Biochemist: A tyrosine on one of the target's helices sits at the site we are looking at, in a 3'-5' exonuclease from Idiomarinaceae.

The target sequence is: MGYWLNRLASWYQRRTLLNRPWQQLRYVALDIETNGLDPKQHDILAIAWLSINPPLMDIGHAEHHIFPADHVVLGQSPVIHGLTRNDFTACSAPKQVLQQLAIDLQNAVLVCHHRRLDWAFLQSAAKHYGISLKPLAIFDTLAFEQQRLQRQPQYQHGLPPALLTLSACRDRYLLPQYTAHNALDDAISCAELFLAEVYQAADENAQVGQLLRRFFN

The starting minibinder, 69 residues long, is: MSGFANIQLHIGPDFVSLLVQDRETGKWSLILLPIDRLGELYSRLSPEERAKLDAGREAIEEALERRRR

Computed backbone of the complex, before any changes:
């Protein structure tokens, strides 16, 4: 009785939340840094996230953690060039960090730039520690911008990938450019881009579910 | 929403970004709003903070007009 009723109640609550105006939900912007592109061979080096209650981004309680590099793989990662030695001087316990992330994702929409990579690494790490990460949905700021640009005549036959980097997307919204030094800077940059994208695309009454169906179906 | 103890301001052509400290909790937040929605925060600002927003908005609008020529 309780098990299937709990599953039905959770499913129903998720649908109800996604039908609210988008500004009435909580979001969690997240970025990770890895030593490669394959979750099976590479590790998370750093993770950062912060809550968004539009228009507010809660940087005062942002999480920023450096993980031990127990499974360092001899491969090239674009992120490694941006890391300083200070990023590796204090390490956090990955299980405890992912437990906190699971708590923070409850009843929240996860926001990331290029969800396919970050989400795969997160799921692999969470599975290793027996942790369930269950956001309401995932908003991919890259995928959203890609869809918007593809409607323009000059891009109907293809988009250069360089137009979809976090920096390029932010520049089109005339947001300040920051020199990204770590996962926290990128998570904040992604949070700002998320707000700018939705402000431009939707009024205050738009439902999260409608916005998300454009990207996750 | 409570008042703010500290404000740092960046005004773009379409958006305002504010780094603010909540007066009651001491909690820092970053705010992004469309420039036409600044009124949502205006009543919570001191006269000095309001003037900073007004002066910054005018400067950005002027710079944008020069770039578009």
């Amino acid at each position: 009785m309780g098990y299937w009723l709990n599953r039905l109640a959770s499913w129903y609550q998720r649908r109800t939340l996604l039908n609210r105006p988008w500004q009435q939900l909580r979001y969690v912007a997240l970025d990770i840094e890895t030593n490669g592109l394959d979750p099976k061979q590479h590790d998370i080096l750093a993770i950062a996230w912060l809550s968004i209650n539009p228009p507010l981004m809660d940087i005062g309680h942002a999480e920023h953690h450096i993980f031990p590099a127990d499974h360092v793989v001899l491969g090239q990662s674009p992120v490694i060039h941006g890391l300083t030695r200070n990023d590796f001087t204090a390490c956090s316990a990955p299980k405890q960090v992912l437990q906190q992330l699971a708590i923070d994702l409850q009843n929240a929409v996860l926001v990331c730039h290029h969800r396919r990579l970050d989400w795969a690494f997160l799921q692999s790490a969470a599975k290793h520690y027996g942790i369930s990460l269950k956001p309401l949905a995932i908003f991919d700021t890259l995928a959203f911008e890609q869809q918007r640009l593809q409607r323009q005549p000059q891009y109907q036959h293809g988009l250069p990938p360089a137009l979809l980097t976090l920096s390029a997307c932010r520049d089109r919204y005339l947001l300040p450019q920051y020199t990204a030094h770590n996962a926290l800077d990128d998570a904040i940059s992604c949070a700002e881009l998320f707000l700018a994208e939705v402000y431009q695309a939707a009024d205050e009454n738009a439902q999260v579910g409608q916005l998300l169906r454009r990207f996750f179906n | 929403m409570s008042g703010f103890a500290n404000i740092q301001l960046h005004i773009g052509p379409d958006f305002v970004s504010l780094l603010v400290q909540d007066r009651e909790t001491g909690k820092w937040s970053l705010i992004l709003l469309p420039i036409d929605r600044l009124g949502e925060l205006y009543s919570r600002l001191s006269p000095e903070e309001r003037a900073k927003l007004d002066a910054g908005r005018e400067a950005i609008e002027e710079a944008l007009e020069r770039r578009r020529r």

How do they meet?

Structural biologist: That tyrosine, Tyr199, lies against binder Pro34. The binder's third strand runs along a target loop, with binder Trp28, Leu30 and Leu32 forming backbone hydrogen bonds to target Gly60, Met57 and Pro55, respectively. Every structure and every verdict on binding here is a prediction, not a measurement.

Biochemist: With that design as the reference, what does p.Leu30Ser do?

Structural biologist: It is computed to be unfavorable. Serine keeps the backbone bond to target Met57 and meets Ile59, but gives up leucine's contact with Glu192. It probably buries less of this partly hydrophobic surface.

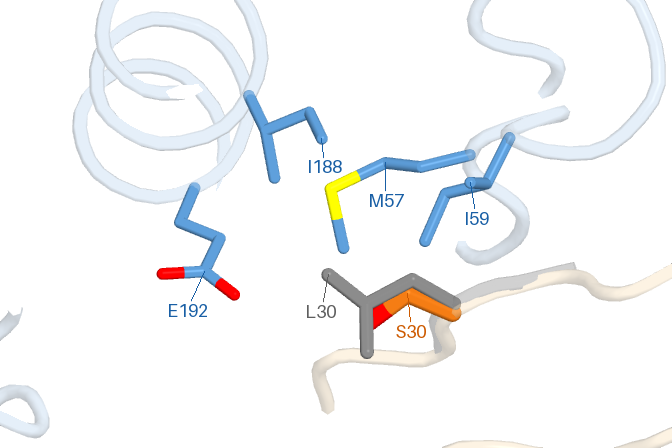
The edit p.Leu30Ser, old side chain gray and new one orange, with target Met57, Ile59, Ile188 and Glu192 in blue. The close-ups each come from a single predicted structure, whose polar contacts are dashed; a bond that most other predictions lack is treated as absent in the text.

Biochemist: What about p.Gly3Asp, p.Phe15Leu, p.Leu30Arg and p.Leu33Met together?

Structural biologist: That variant is computed to be unfavorable. The arginine gains a salt bridge to target Glu192 and a hydrogen bond to Tyr178. On the binder's second strand, however, Phe15 reaches target Tyr173, Ala196 and Tyr199, whereas leucine reaches only Leu175. Losing the ring may outweigh the polar gains, though the edits cannot be separated.

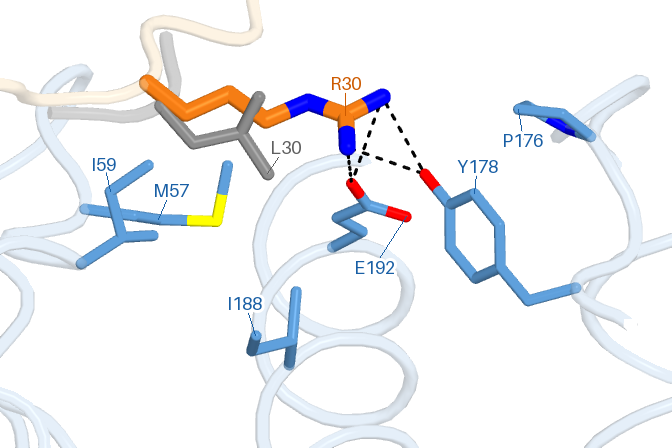
The edit p.Leu30Arg with target Met57, Tyr178 and Glu192.

Biochemist: And p.Gly56Tyr, in the binder's second helix?

Structural biologist: This edit is computed to be favorable and enters the reference. Neither residue makes lasting contact with the target, so the contacts leave the gain unexplained.

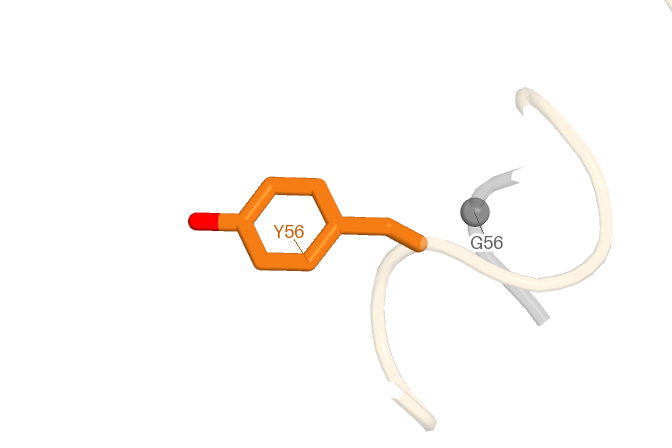
The edit p.Gly56Tyr, with the old binder overlaid on the new pose.

Biochemist: How does p.Asp14Phe fare with p.Leu30Asn?

Structural biologist: The pair is computed to be unfavorable. Phenylalanine, in a binder loop, rests on target Leu174, which aspartate only grazes. Asparagine hydrogen-bonds to target Glu192, where leucine simply lies against it. Again, a polar contact may be poor compensation for hydrophobic bulk.

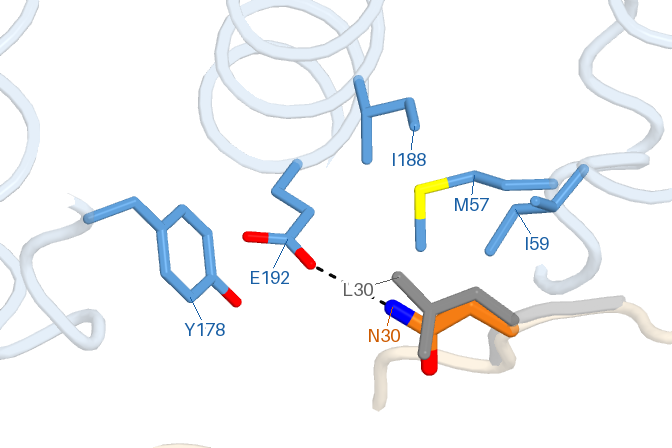
The edit p.Leu30Asn with target Met57, Ile59 and Glu192.

Biochemist: Suppose we combine p.His10Ile, p.Ser17Asn, p.Leu19Ile and p.Ile31Trp?

Structural biologist: Together they are computed to be strongly unfavorable. Asparagine gains a hydrogen bond to target Glu192, but binder position 10 nearly loses target Pro176. Tryptophan touches target Pro55 and Leu56 as isoleucine does, while binder Leu33 comes off Pro55. The large ring might crowd the strand, but it is only one suspect.

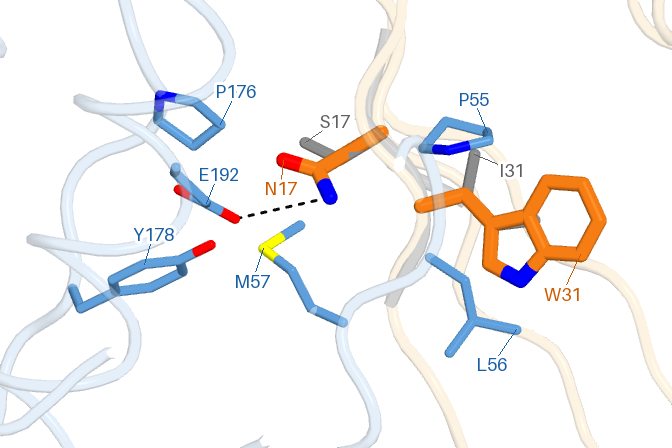
The edits p.Ile31Trp and p.Ser17Asn with target Pro55, Leu56, Pro176 and Glu192.

Biochemist: What happens with p.Leu32Met and p.Pro34Tyr?

Structural biologist: They are computed to be strongly unfavorable, and the binder can no longer be placed reliably. In the reference, binder Leu32 nestles against target Glu192, Leu175 and Leu195, and binder Pro34 against target Tyr199. That fit may not accommodate a longer chain or a bigger ring.

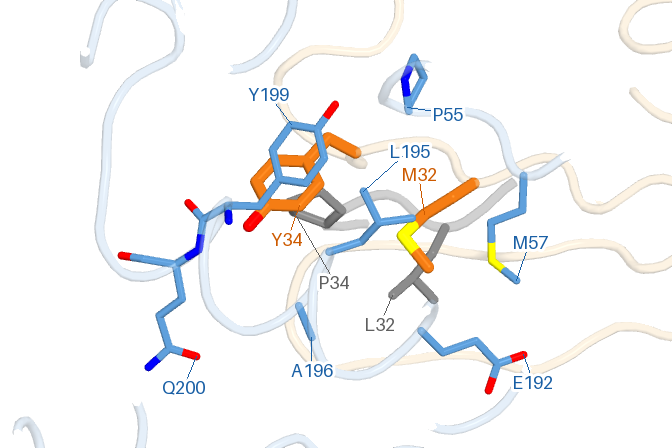
The edits p.Leu32Met and p.Pro34Tyr with target Pro55, Leu195 and Tyr199.

Biochemist: And p.Ser17Ile with p.Ser29Gly?

Structural biologist: This variant is computed to be favorable and becomes the reference. Isoleucine, on the second strand, gives target Pro176 a nonpolar partner where serine hardly reaches. Glycine loosens contact with target Leu56, but binder Trp28 gains a backbone bond to target Ile59. Some contacts go, including binder Leu30 with target Glu192, so the strand seems to resettle. Either edit could be responsible.

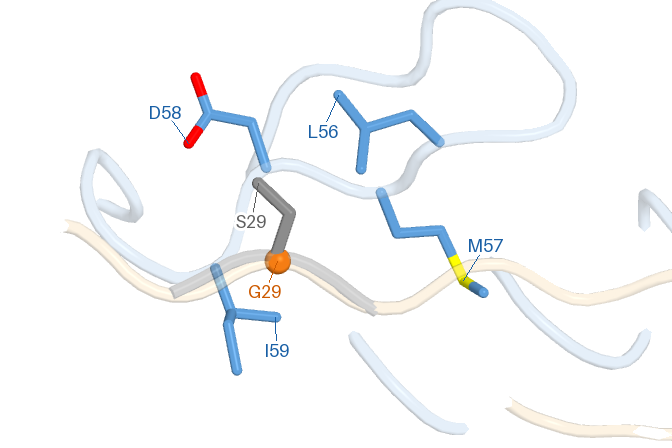
The edit p.Ser29Gly with target Leu56, Met57, Asp58 and Ile59.

Biochemist: What does p.His10Gln do on the first strand?

Structural biologist: It is computed to be neutral, so histidine stays. Glutamine only brushes target Pro176, suggesting that histidine's closer contact contributes little.

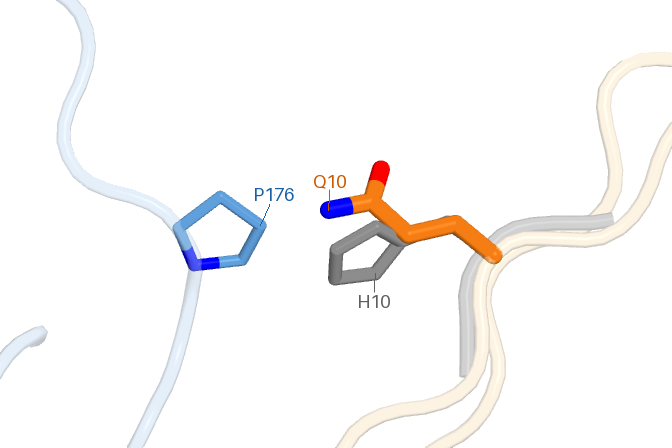
The edit p.His10Gln with target Pro176.

Biochemist: How about p.Pro13Val, p.Ile17Ser, p.Leu19Lys and p.Leu30Ala?

Structural biologist: That set is computed to be strongly unfavorable. Valine keeps proline's contact with target Leu174, and lysine finds no steady partner. Serine lets go of target Pro176, and alanine offers target Met57 and Ile59 less surface. Binder Trp28 also loses its bond to Ile59. Shrinking two hydrophobic side chains is a plausible cause.

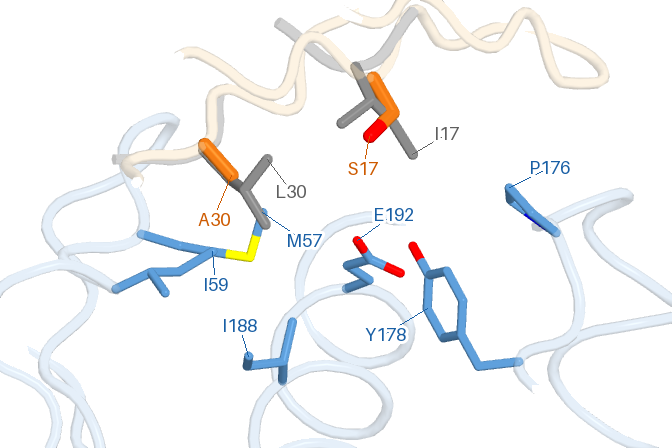
The edits p.Leu30Ala and p.Ile17Ser with target Met57, Ile59 and Pro176.

Biochemist: What comes of p.Gly29His with p.Arg37Leu?

Structural biologist: The combination is computed to be strongly unfavorable. Leucine removes the salt bridge that Arg37, on the binder's first helix, now makes with target Glu204. Histidine only skims the target loop, and the bond from binder Trp28 to target Ile59 disappears. Either loss could matter.

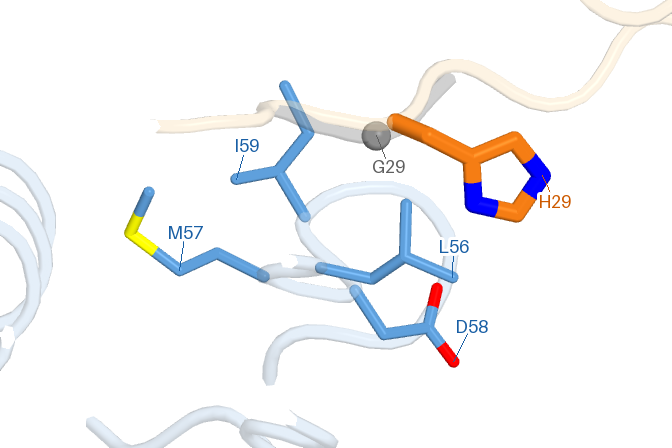
The edit p.Gly29His with target Leu56, Met57, Asp58 and Ile59.

Biochemist: And p.Glu58Asp, in the binder's second helix?

Structural biologist: The shorter acid is computed to be neutral and is not kept. Neither side chain engages the target steadily.

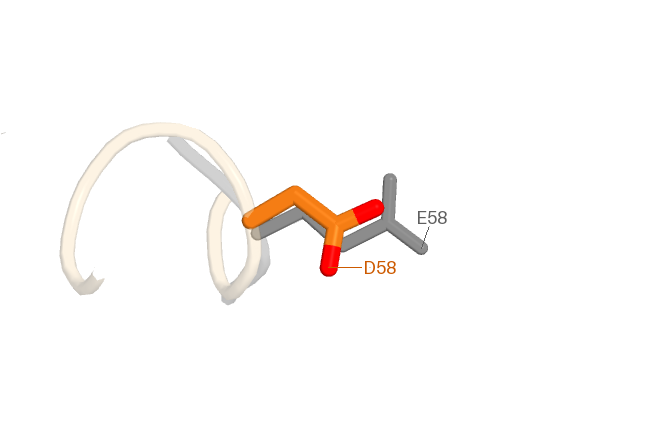
The edit p.Glu58Asp, with no target residue near enough to show.

Biochemist: What of p.Asp14Asn, p.Val20Leu, p.Leu33Phe and p.Pro34Gly?

Structural biologist: These are computed to be strongly unfavorable, leaving no trustworthy model of the complex. In the reference, binder Leu33 covers target Pro55, next to the proline on target Tyr199. Flexible glycine might loosen that end of the strand, though the other edits may contribute.

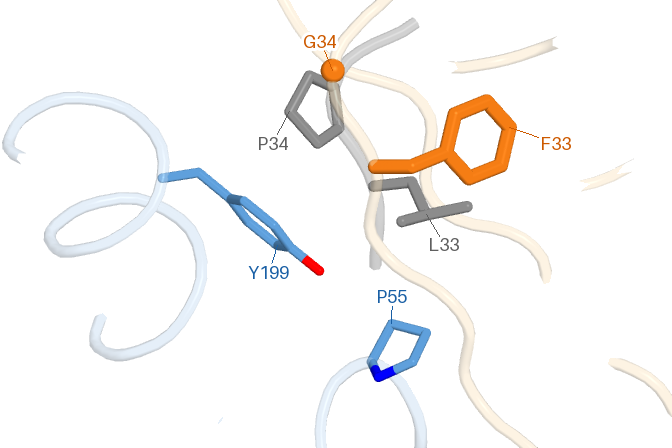
The edits p.Pro34Gly and p.Leu33Phe, overlaid on the reference pose, with target Pro55 and Tyr199.

Biochemist: And p.Pro34Val alone?

Structural biologist: By itself it is computed to be strongly unfavorable, again without a dependable placement. Valine is nonpolar and similar in size, so I infer that proline's ring shape against target Tyr199, or its backbone restraint, is what counts.

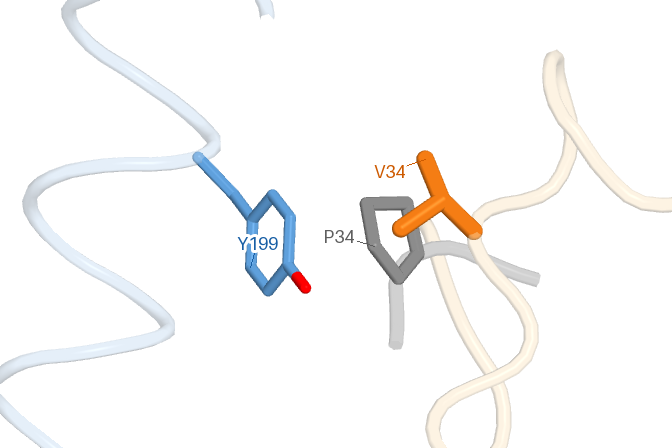
The edit p.Pro34Val, overlaid on the reference pose, with target Tyr199.

Biochemist: How does p.Asp14Glu compare?

Structural biologist: It is computed to be neutral, and the reference stands. Aspartate grazes target Leu174, and the longer acid merely grazes Tyr173 as well.

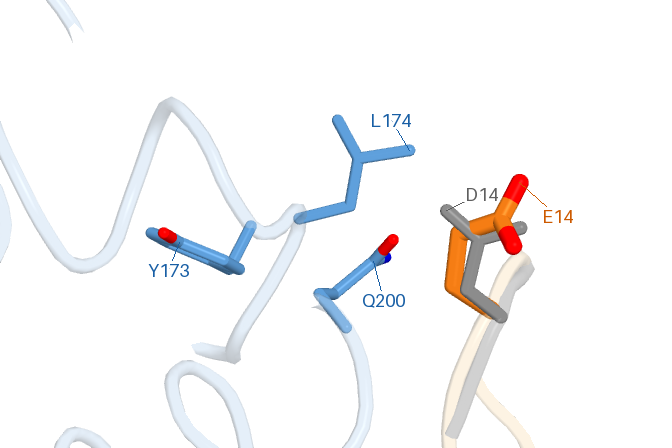
The edit p.Asp14Glu with target Tyr173, Leu174 and Gln200.

Biochemist: What about p.Met1Leu, p.Asp14Leu, p.Ser46Asp and p.Lys52Gln?

Structural biologist: The group is computed to be favorable and is carried forward. Binder Leu1 gains contact with target Leu56, binder Leu14 settles against target Leu174, and binder Phe15 now reaches target Gln200. The other two edits make no steady contact. Added hydrophobic burial is the likely reason, although no edit is isolated, and the earlier variant with phenylalanine at binder position 14 shows that covering Leu174 guarantees nothing.

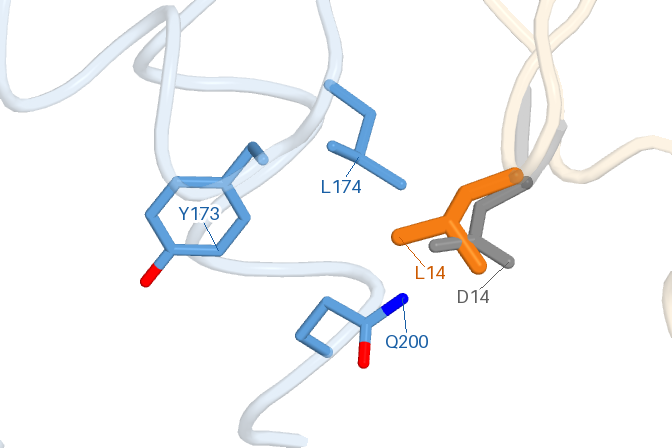
The edit p.Asp14Leu with target Tyr173, Leu174 and Gln200.

Biochemist: Which design is best overall?

Structural biologist: That one, which carries p.Met1Leu, p.Asp14Leu, p.Ser17Ile, p.Ser29Gly, p.Ser46Asp, p.Lys52Gln and p.Gly56Tyr. It is computed to be far more favorable than the start, with a confidently predicted interface.

Its sequence is: LSGFANIQLHIGPLFVILLVQDRETGKWGLILLPIDRLGELYSRLDPEERAQLDAYREAIEEALERRRR

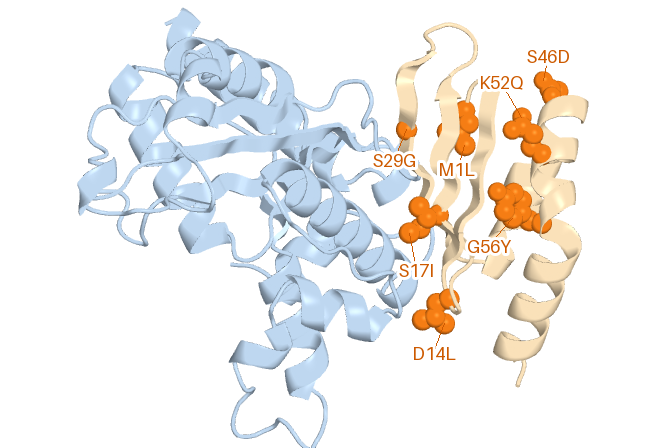
The final complex, target pale blue and binder pale orange, with side chains that differ from the start as orange spheres.

Biochemist: So what does this target want from a binder?

Structural biologist: The predictions favor a strand whose backbone pairs with the target loop from Pro55 to Gly60. On that strand, the clearest preferences are binder Pro34 against target Tyr199 and binder Leu30 against target Met57. With less certainty, because the edits come in groups, they favor binder Leu32 by target Leu195, an aromatic ring at binder position 15, and branched nonpolar side chains at binder positions 14 and 17, facing target Leu174 and Pro176. Binder Gly29 and Arg37 also look worth keeping. The predictions argue against replacing binder Pro34, against making position 30 small or polar even for an extra hydrogen bond, and, more tentatively, against bulky rings at binder positions 29 and 31.